Designing a nanobody against 2-C-methyl-D-erythritol 4-phosphate cytidylyltransferase

The target was 2-C-methyl-D-erythritol 4-phosphate cytidylyltransferase, an enzyme of isoprenoid precursor synthesis. The site combined a helix rich in charged residues with neighbouring, largely nonpolar strands.

Target sequence: MGGDTPKQYLEVAGLSLLEHSLAALLAAPSIASVTIALHPQDGRAADIPLLQDPRVHTVIGGDERADSVLAALQDLANRASTDCWVLVHDAARPGLAPGDVERLVDAVTARQRGGILAEPVVDTVKRSDSNGCVAATLDRTELWRAQTPQMFPLGELIAAMSGALKEGLTVTDEASAMELAGQPVQLVAGAAANLKVTVPADLELVAWYLDRRAKGEEE

Starting nanobody, 123 residues: QVQLVESGGGLVQAGGSLRLSCAASGRITNFYVMAWFRQAPGKEREFVAAVLRDGDTKYADSVKGRFTISRDNAKNTVFLQMNSLKPEDTAVYYCAADLTVIDEERPEEYVYWGQGTQVTVSS

In silico complex, binder last:
């Protein structure tokens, strides 16, 4: 991640994005362990107290996001049955609520079908042409913005991601790998607070959500 | 676990009104969709109305204009206001809910169900 402070180590309310994301996962009763993929040259993880939790494991990640996810999945497979369910979460989504993790788990286990947190698109969506002009207004009534966690059977997700990478296919999230493998993916409504931090303004927004949660003003 | 409990059913004369409610309790809150279905003796369960978490609603053609569905997300409760009731509305009314995006009109896609409440409309 970046040449200065990697995004996952940016701080909100005294904790890094990684720490917030990890804490949310560890607070969810259904989560038995967390595996974190770290950059080979990461010098910051050792200073994080939550990594002392016996449920937390670390592995060396790869060159791209998909490689890092696969490394973590393969490490988990050394400790767990490939029949178990795995959730994959972006460290840059610090606003995850433990209750939403549980809702995702409940939805997935009720049907035994993989699923993701997601939000419906509320804004009008435009498709551009090659000249940077509007080509069309898309019907947004069935469009959703994907979030994480994304939850799938461990063995199936490893196979889907490995297959997509070997074929040189683009994998933007875990669901897309499962879709390429022909597997169904459920949509479970997530929260606005579970935004991905990508620009500086996102830090201020997620800080607001986290502050209100701490004061009991938001679920 | 999750429990859906219907109330408000009963006997009413044609042209009358009833208000059904269904309270969800247990570990799960914030259902994405909550809905009402009904089943008359000897018939299959049929869709009545659904409401999404954001307030969007859908109605069966047979009840449109007479029934109003609403929900109170804070209390995990869905309501069905039934006006201008007809004998054909006589049925057991079931509350249903789900956490995921589904086809609201298909009962087989809902995971959570109540026990039902009897509505009888006399002529």
């Amino acid at each position: 991640m970046g040449g200065d402070t990697p995004k996952q180590y940016l701080e909100v309310a005294g904790l890094s994005l990684l720490e917030h994301s990890l804490a949310a996962l560890l607070a969810a009763p259904s989560i038995a362990s967390v595996t974190i993929a770290l950059h080979p040259q990461d010098g910051r993880a050792a200073d994080i107290p939550l990594l002392q939790d016996p449920r937390v494991h670390t592995v060396i990640g790869g060159d791209e996001r998909a490689d890092s996810v696969l490394a973590a999945l393969q490490d988990l497979a050394n400790r767990a049955s490939t029949d178990c369910w795995v959730l994959v979460h972006d460290a840059a989504r610090p606003g995850l609520a433990p209750g939403d993790v549980e809702r995702l788990v409940d939805a997935v286990t009720a049907r035994q079908r993989g699923g993701i947190l997601a939000e419906p698109v509320v804004d009008t969506v435009k498709r551009s042409d090659s000249n940077g002009c509007v080509a069309a207004t898309l019907d947004r009534t069935e469009l959703w913005r994907a979030q994480t966690p994304q939850m799938f059977p461990l063995g199936e997700l490893i196979a889907a991601m490995s297959g997509a990478l070997k074929e040189g296919l683009t994998v933007t999230d875990e669901a897309s790998a499962m879709e390429l493998a022909g597997q169904p993916v459920q949509l479970v409504a997530g929260a606005a607070a579970n935004l991905k931090v990508t620009v500086p303004a996102d830090l201020e927004l997620v800080a607001w959500y986290l502050d209100r949660r701490a004061k009991g003003e938001e679920e | 676990q999750v429990q859906l409990v219907e109330s408000g059913g009963g006997l009413v004369q044609a042209g009358g009104s009833l208000r059904l409610s269904c309270a969800a309790s247990g570990r799960i809150t914030n259902f994405y969709v909550m809905a009402w279905f009904r089943q008359a003796p000897g018939k299959e369960r049929e869709f009545v109305a659904a409401v999404l978490r954001d307030g969007d609603t859908k109605y069966a053609d047979s009840v449109k204009g007479r029934f109003t569905i609403s929900r109170d997300n804070a209390k995990n409760t869905v309501f069905l206001q039934m006006n201008s009731l007809k004998p054909e509305d006589t049925a057991v009314y079931y509350c249903a809910a789900d956490l995921t995006v589904i086809d609201e009109e298909r009962p087989e896609e809902y995971v959570y169900w109540g026990q039902g409440t009897q509505v009888t409309v006399s002529s």

Numbering runs sequentially along each chain, not by an antibody scheme. All structures and binding outcomes were computed and would need testing by experiment.

The first variant changed binder Tyr32 to Leu, Arg53 to His, Leu99 to Phe and Val101 to Ile. Tyr32 had rested on target Trp144 and Ala189, Arg53 near Arg103, Leu99 on Asp106 and Ala107, and Val101 on Trp144 and Leu187. With these replacements, predicted engagement was impaired. No reliable pose emerged to show why, and the starting design remained the incumbent, the best so far.

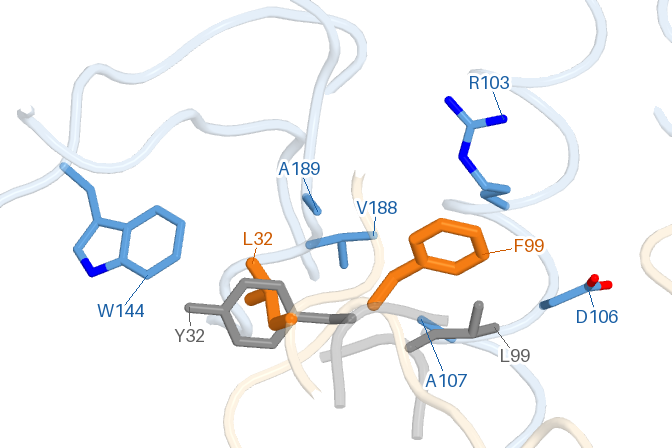
Leu99 to Phe and Tyr32 to Leu (old side chains gray, new orange), with target Asp106, Ala107, Trp144 and Ala189 in blue. The close-ups each come from a single predicted structure, whose polar contacts are dashed; the discussion ignores those that don't recur across predictions.

Next came Arg53 to Trp in CDR2 and Tyr112 to His in CDR3. Arg53 had faced target Arg103, while Tyr112 grazed Asp106. Predicted affinity increased, and both were kept. Trp53 lay against target Ala189, His112 made no steady contact, and binder Ile28 and Asn30 gained contact with Arg103. Relieving repulsion between two arginines plausibly helped, although neither replacement was tested alone.

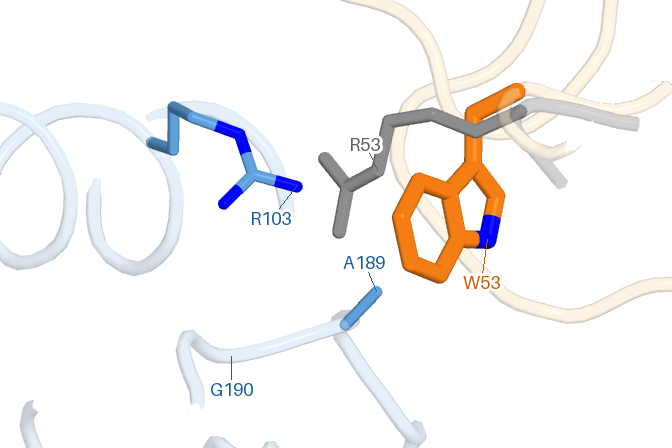
Arg53 to Trp, with target Arg103, Ala189 and Gly190.

Another variant combined Arg27 to Thr, Asn30 to Ser and Tyr32 to Arg in CDR1 with Trp53 to Leu. Arg27 had formed salt bridges with target Glu102 and Asp106; the others touched Arg103, Trp144 and Ala189, respectively. The set rendered the modelled binder far less sticky and was dropped. No dependable pose was found, but losing the salt bridges and two aromatic rings could explain the decline.

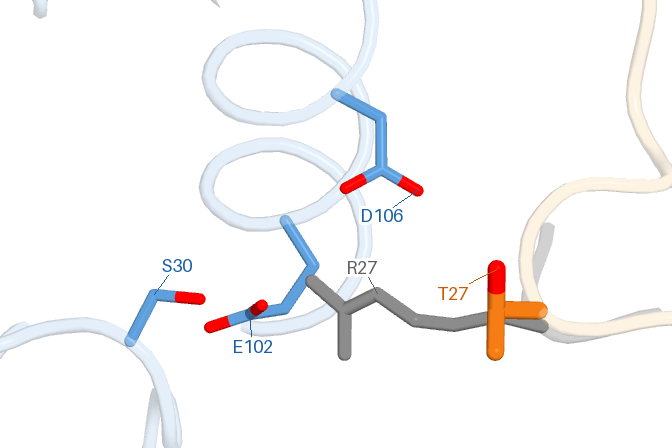
Arg27 to Thr, laid onto the incumbent's pose, with target Glu102 and Asp106.

Ile28 to Val was paired with Thr100 to Val. Ile28 had touched target Glu102 and Arg103, while Thr100 met Ala107 and Gln186 and hydrogen-bonded to Arg111. The prediction was improved binding, giving a new incumbent. Val28 also reached target Asp106, and Val100 kept the packing but lost the hydrogen bond. The shorter side chain at 28 may have fitted the helix better.

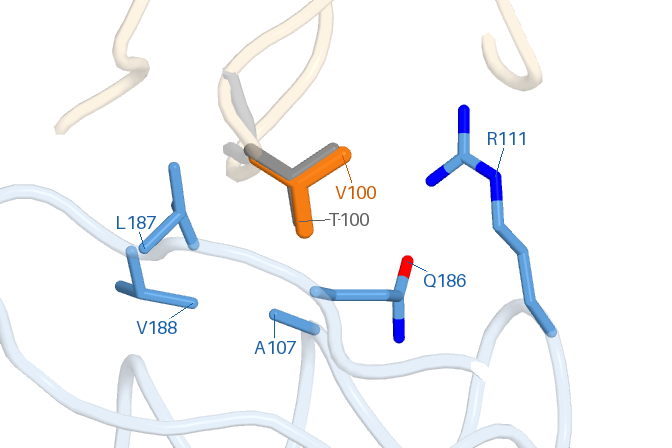
Thr100 to Val, with target Ala107, Arg111 and Gln186.

Arg27 to Tyr, Asp98 to Asn, Val101 to Gly and Val111 to Ile followed. Arg27 had paired with target Glu102 and Asp106, and Asp98 with target Arg111, which binder Val111 also touched. Val101 had contacted Trp144 and made a backbone hydrogen bond with Leu187. The computed consequence was greatly weakened binding, with no trustworthy pose, and the incumbent stood. Neutralizing both charged anchors while stripping a nonpolar side chain was a likely cause.

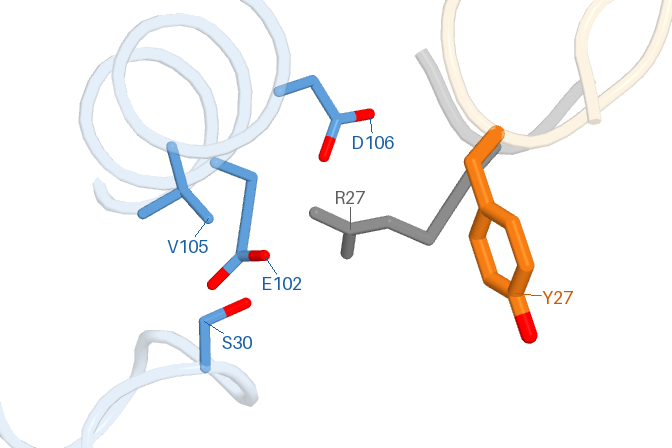
Arg27 to Tyr, laid onto the incumbent's pose, with target Glu102, Val105 and Asp106.

The next variant changed Asp54 to Asn and Leu99 to Ser. Asp54 had no steady partner, whereas Leu99 lay against target Asp106 and Ala107. Once the binder took on this pair, predicted engagement was impaired, so it was discarded. Ser99 touched target Arg103 and formed a backbone hydrogen bond with Ala189, but binder Arg27 lost its salt bridge to Asp106, and Val28 and Asn30 also lost contacts. These CDR1 losses may have outweighed the gains.

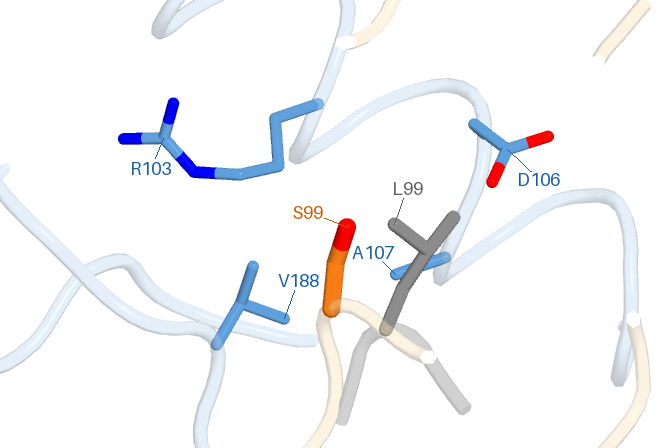
Leu99 to Ser, with target Arg103, Asp106, Ala107 and Val188.

Leu99 to Ser was then combined with Leu52 to Thr, Asp103 to Asn and Glu109 to Gln. Besides Leu99 on the helix, only Glu109 had a steady contact, a backbone hydrogen bond with target Arg111. Predicted affinity increased, and all four were kept. Ser99 made the same contacts as in the previous variant, Gln109 preserved the bond, Trp53 gained target Arg103 and Gly190, and Tyr32 gained Ala189. The serine's value apparently depended on the accompanying replacements.

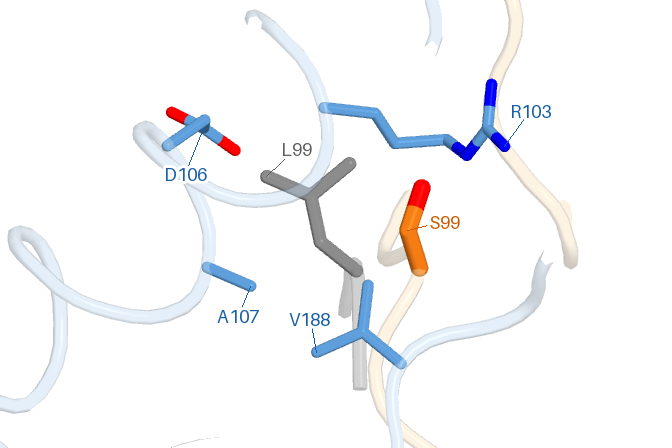
Leu99 to Ser, beside target Arg103, Asp106, Ala107 and Val188.

Thr57 to Ile and Lys58 to Asp altered CDR2 positions without steady target contacts. They left the modelled binder about as sticky as before and were not adopted. Neither new residue engaged the target, which probably explained why even a charge reversal mattered little.

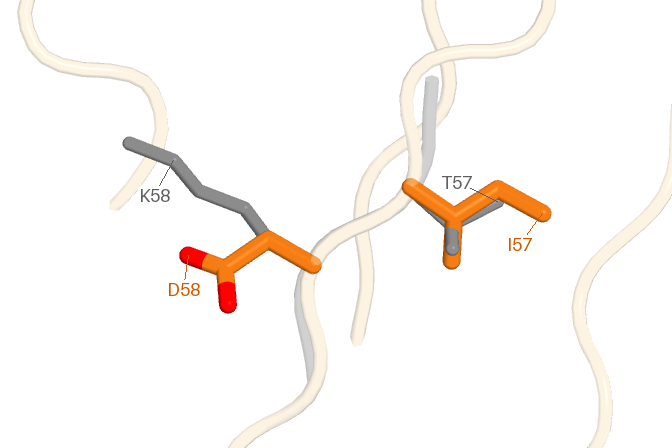
Thr57 to Ile and Lys58 to Asp, with no target residue near enough to draw.

Ile102 to Ala came with His112 to Tyr. Ile102 had only brushed target Arg111, but His112 by now hydrogen-bonded to Asp106. Binding was predicted to be much weaker than the incumbent's, and both were rejected. No pose could be assigned with confidence. Tyrosine had scarcely touched Asp106 in the starting design, so it may have been unable to replace the histidine's bond.

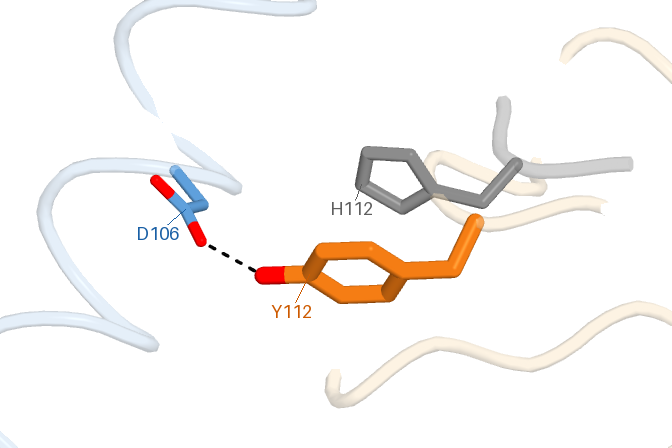
His112 to Tyr, with target Asp106.

Phe31 to Val and Ser99 to Val were tried together. Phe31 had grazed target Asp106, while Ser99 met Arg103 and Ala189. The expected consequence was greatly weakened binding, so the incumbent stayed. The pose was uncertain, but valine branches close to the backbone and may have disturbed the backbone hydrogen bond at 99; Phe31 may also have supported its own loop.

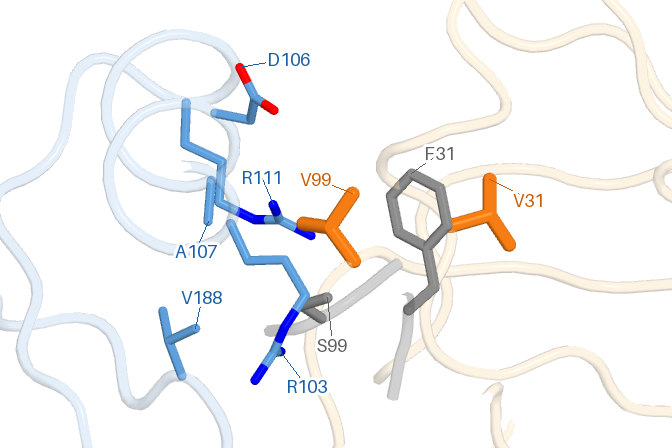
Ser99 to Val and Phe31 to Val, with target Arg103, Asp106 and Val188.

Next were Val28 to Ile and Val111 to Thr. Val28 had nestled among target Glu102, Arg103 and Asp106, and Val111 against Ala110 and Arg111. With this pair, predicted engagement was severely impaired, leaving no reliable pose, and neither was kept. Earlier designs had accommodated Ile28, which cast some suspicion on the polar threonine, though the interface had since shifted.

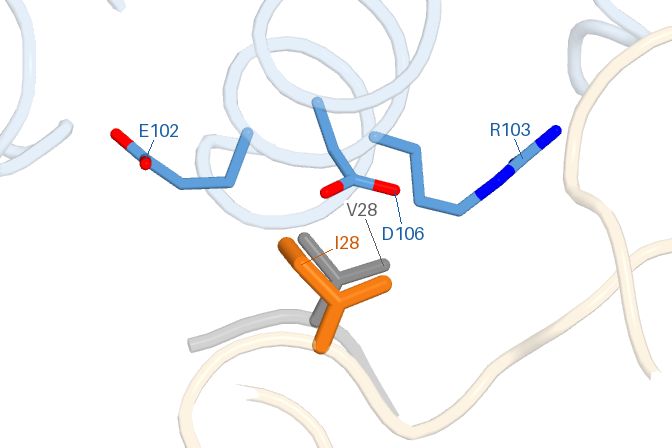
Val28 to Ile, with target Glu102, Arg103 and Asp106.

Asp98 to Glu and Ser99 to Thr changed the residues that bridged to target Arg111 and bonded to Ala189. Computed affinity decreased sharply, and the incumbent held. Without a dependable pose the cause was unclear, but one extra carbon in each side chain may have been too much for this stretch of CDR3.

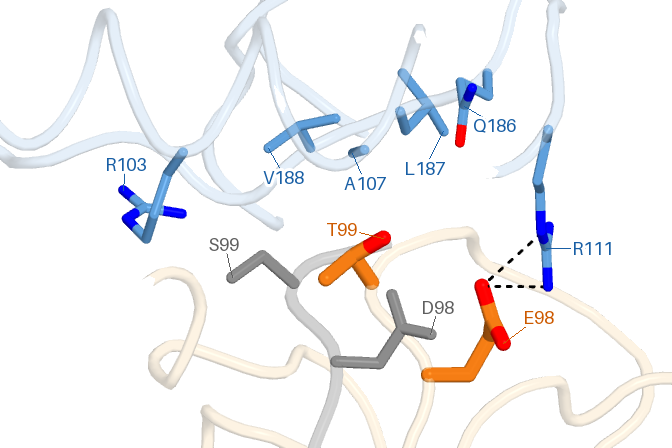
Ser99 to Thr and Asp98 to Glu, with target Arg103, Arg111 and Val188.

Another variant combined Asp54 to Asn, Thr57 to Ile, Val100 to Thr and Glu104 to Trp. Only Val100 had steady contacts, with target Ala107, Arg111 and Gln186. These replacements rendered the modelled binder stickier and were carried forward. Thr100 regained its hydrogen bond to Arg111, while the others still lacked steady partners. A hydroxyl suits arginine, but the reverse replacement had also appeared in an improved variant, so the contacts did not settle the credit.

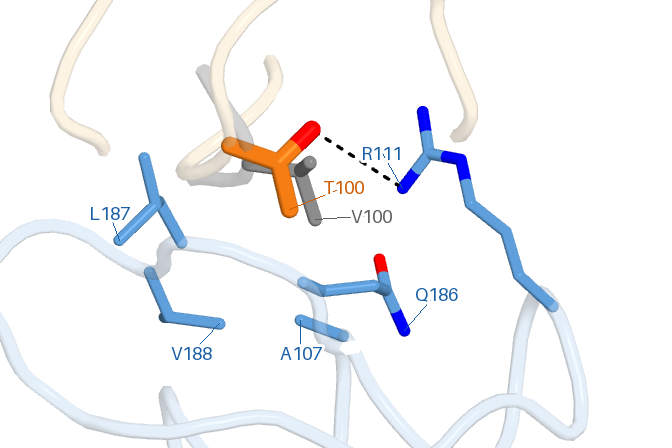
Val100 to Thr, with target Ala107, Arg111 and Gln186.

Val28 to Ala was paired with Ile102 to Leu. Val28 had contacted target Glu102, Arg103 and Asp106, while Ile102 skimmed Arg111. The prediction was far weaker binding, with an unresolved pose, and the pair was dropped. Alanine may have been too small against the helix, although both variants that altered binder Ile102 fared badly.

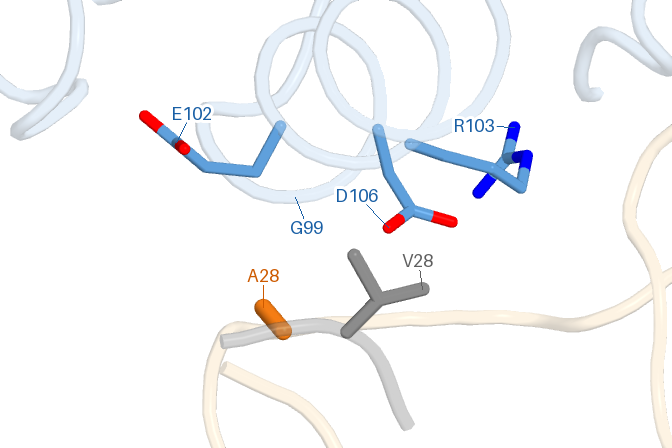
Val28 to Ala, laid onto the incumbent's pose, with target Glu102, Arg103 and Asp106.

Val28 to Leu, Tyr32 to Glu, Asp98 to Ile and Ser99 to Asn came next. Val28 had sat on the target helix, Tyr32 on Trp144 and Ala189, Asp98 at Arg111, and Ser99 at Arg103 and Ala189. The computed consequence was greatly weakened binding without a credible pose, and none was kept. Removing a salt bridge and placing a charge beside a nonpolar patch were plausible causes.

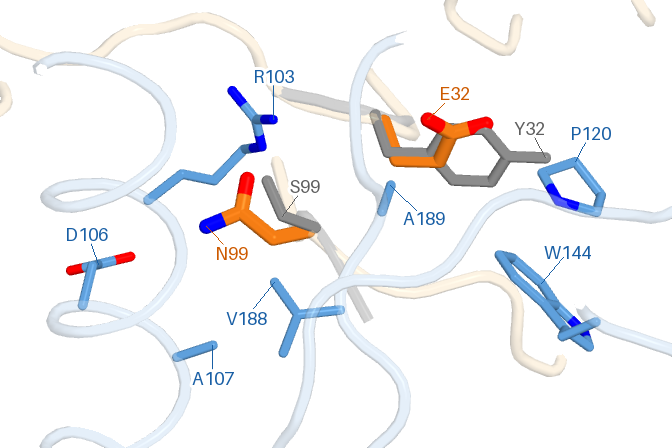
Ser99 to Asn and Tyr32 to Glu, laid onto the incumbent's pose, with target Arg103, Trp144 and Ala189.

The best design was therefore the incumbent carrying Val28, Thr52, Trp53, Asn54, Ile57, Ser99, Asn103, Trp104, Gln109 and His112. Its interface was confidently modelled, and it was predicted to bind far better than the start.

Final sequence: QVQLVESGGGLVQAGGSLRLSCAASGRVTNFYVMAWFRQAPGKEREFVAAVTWNGDIKYADSVKGRFTISRDNAKNTVFLQMNSLKPEDTAVYYCAADSTVINWERPEQYVHWGQGTQVTVSS

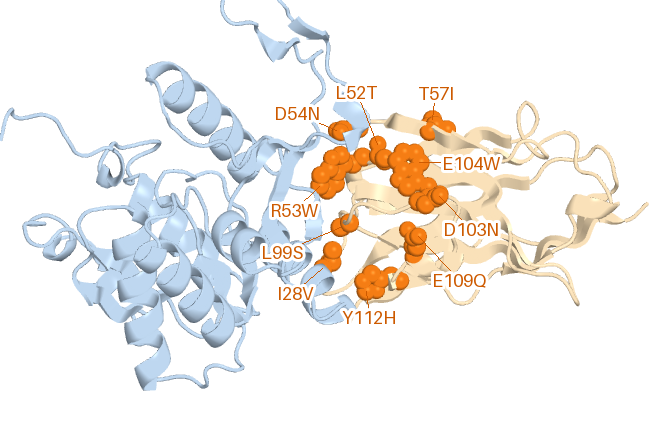
The final complex, target pale blue and binder pale orange, with side chains that differ from the start as orange spheres.

Overall, the predictions favored a binder that matched the charges along the target helix: Arg27 against target Glu102 and Asp106, and Asp98 against target Arg111, supported by hydrogen bonds from His112 and Thr100. They favored compact valines at binder positions 28, 101 and 111, aromatic Tyr32 and Trp53 over the region around target Trp144 and Ala189, and, in a suitable context, a small serine at 99. They argued against a positive charge facing target Arg103, removing the salt bridges, and resizing residues 28, 98 or 99 once the interface had settled. Because replacements always came in groups, each preference remained an inference.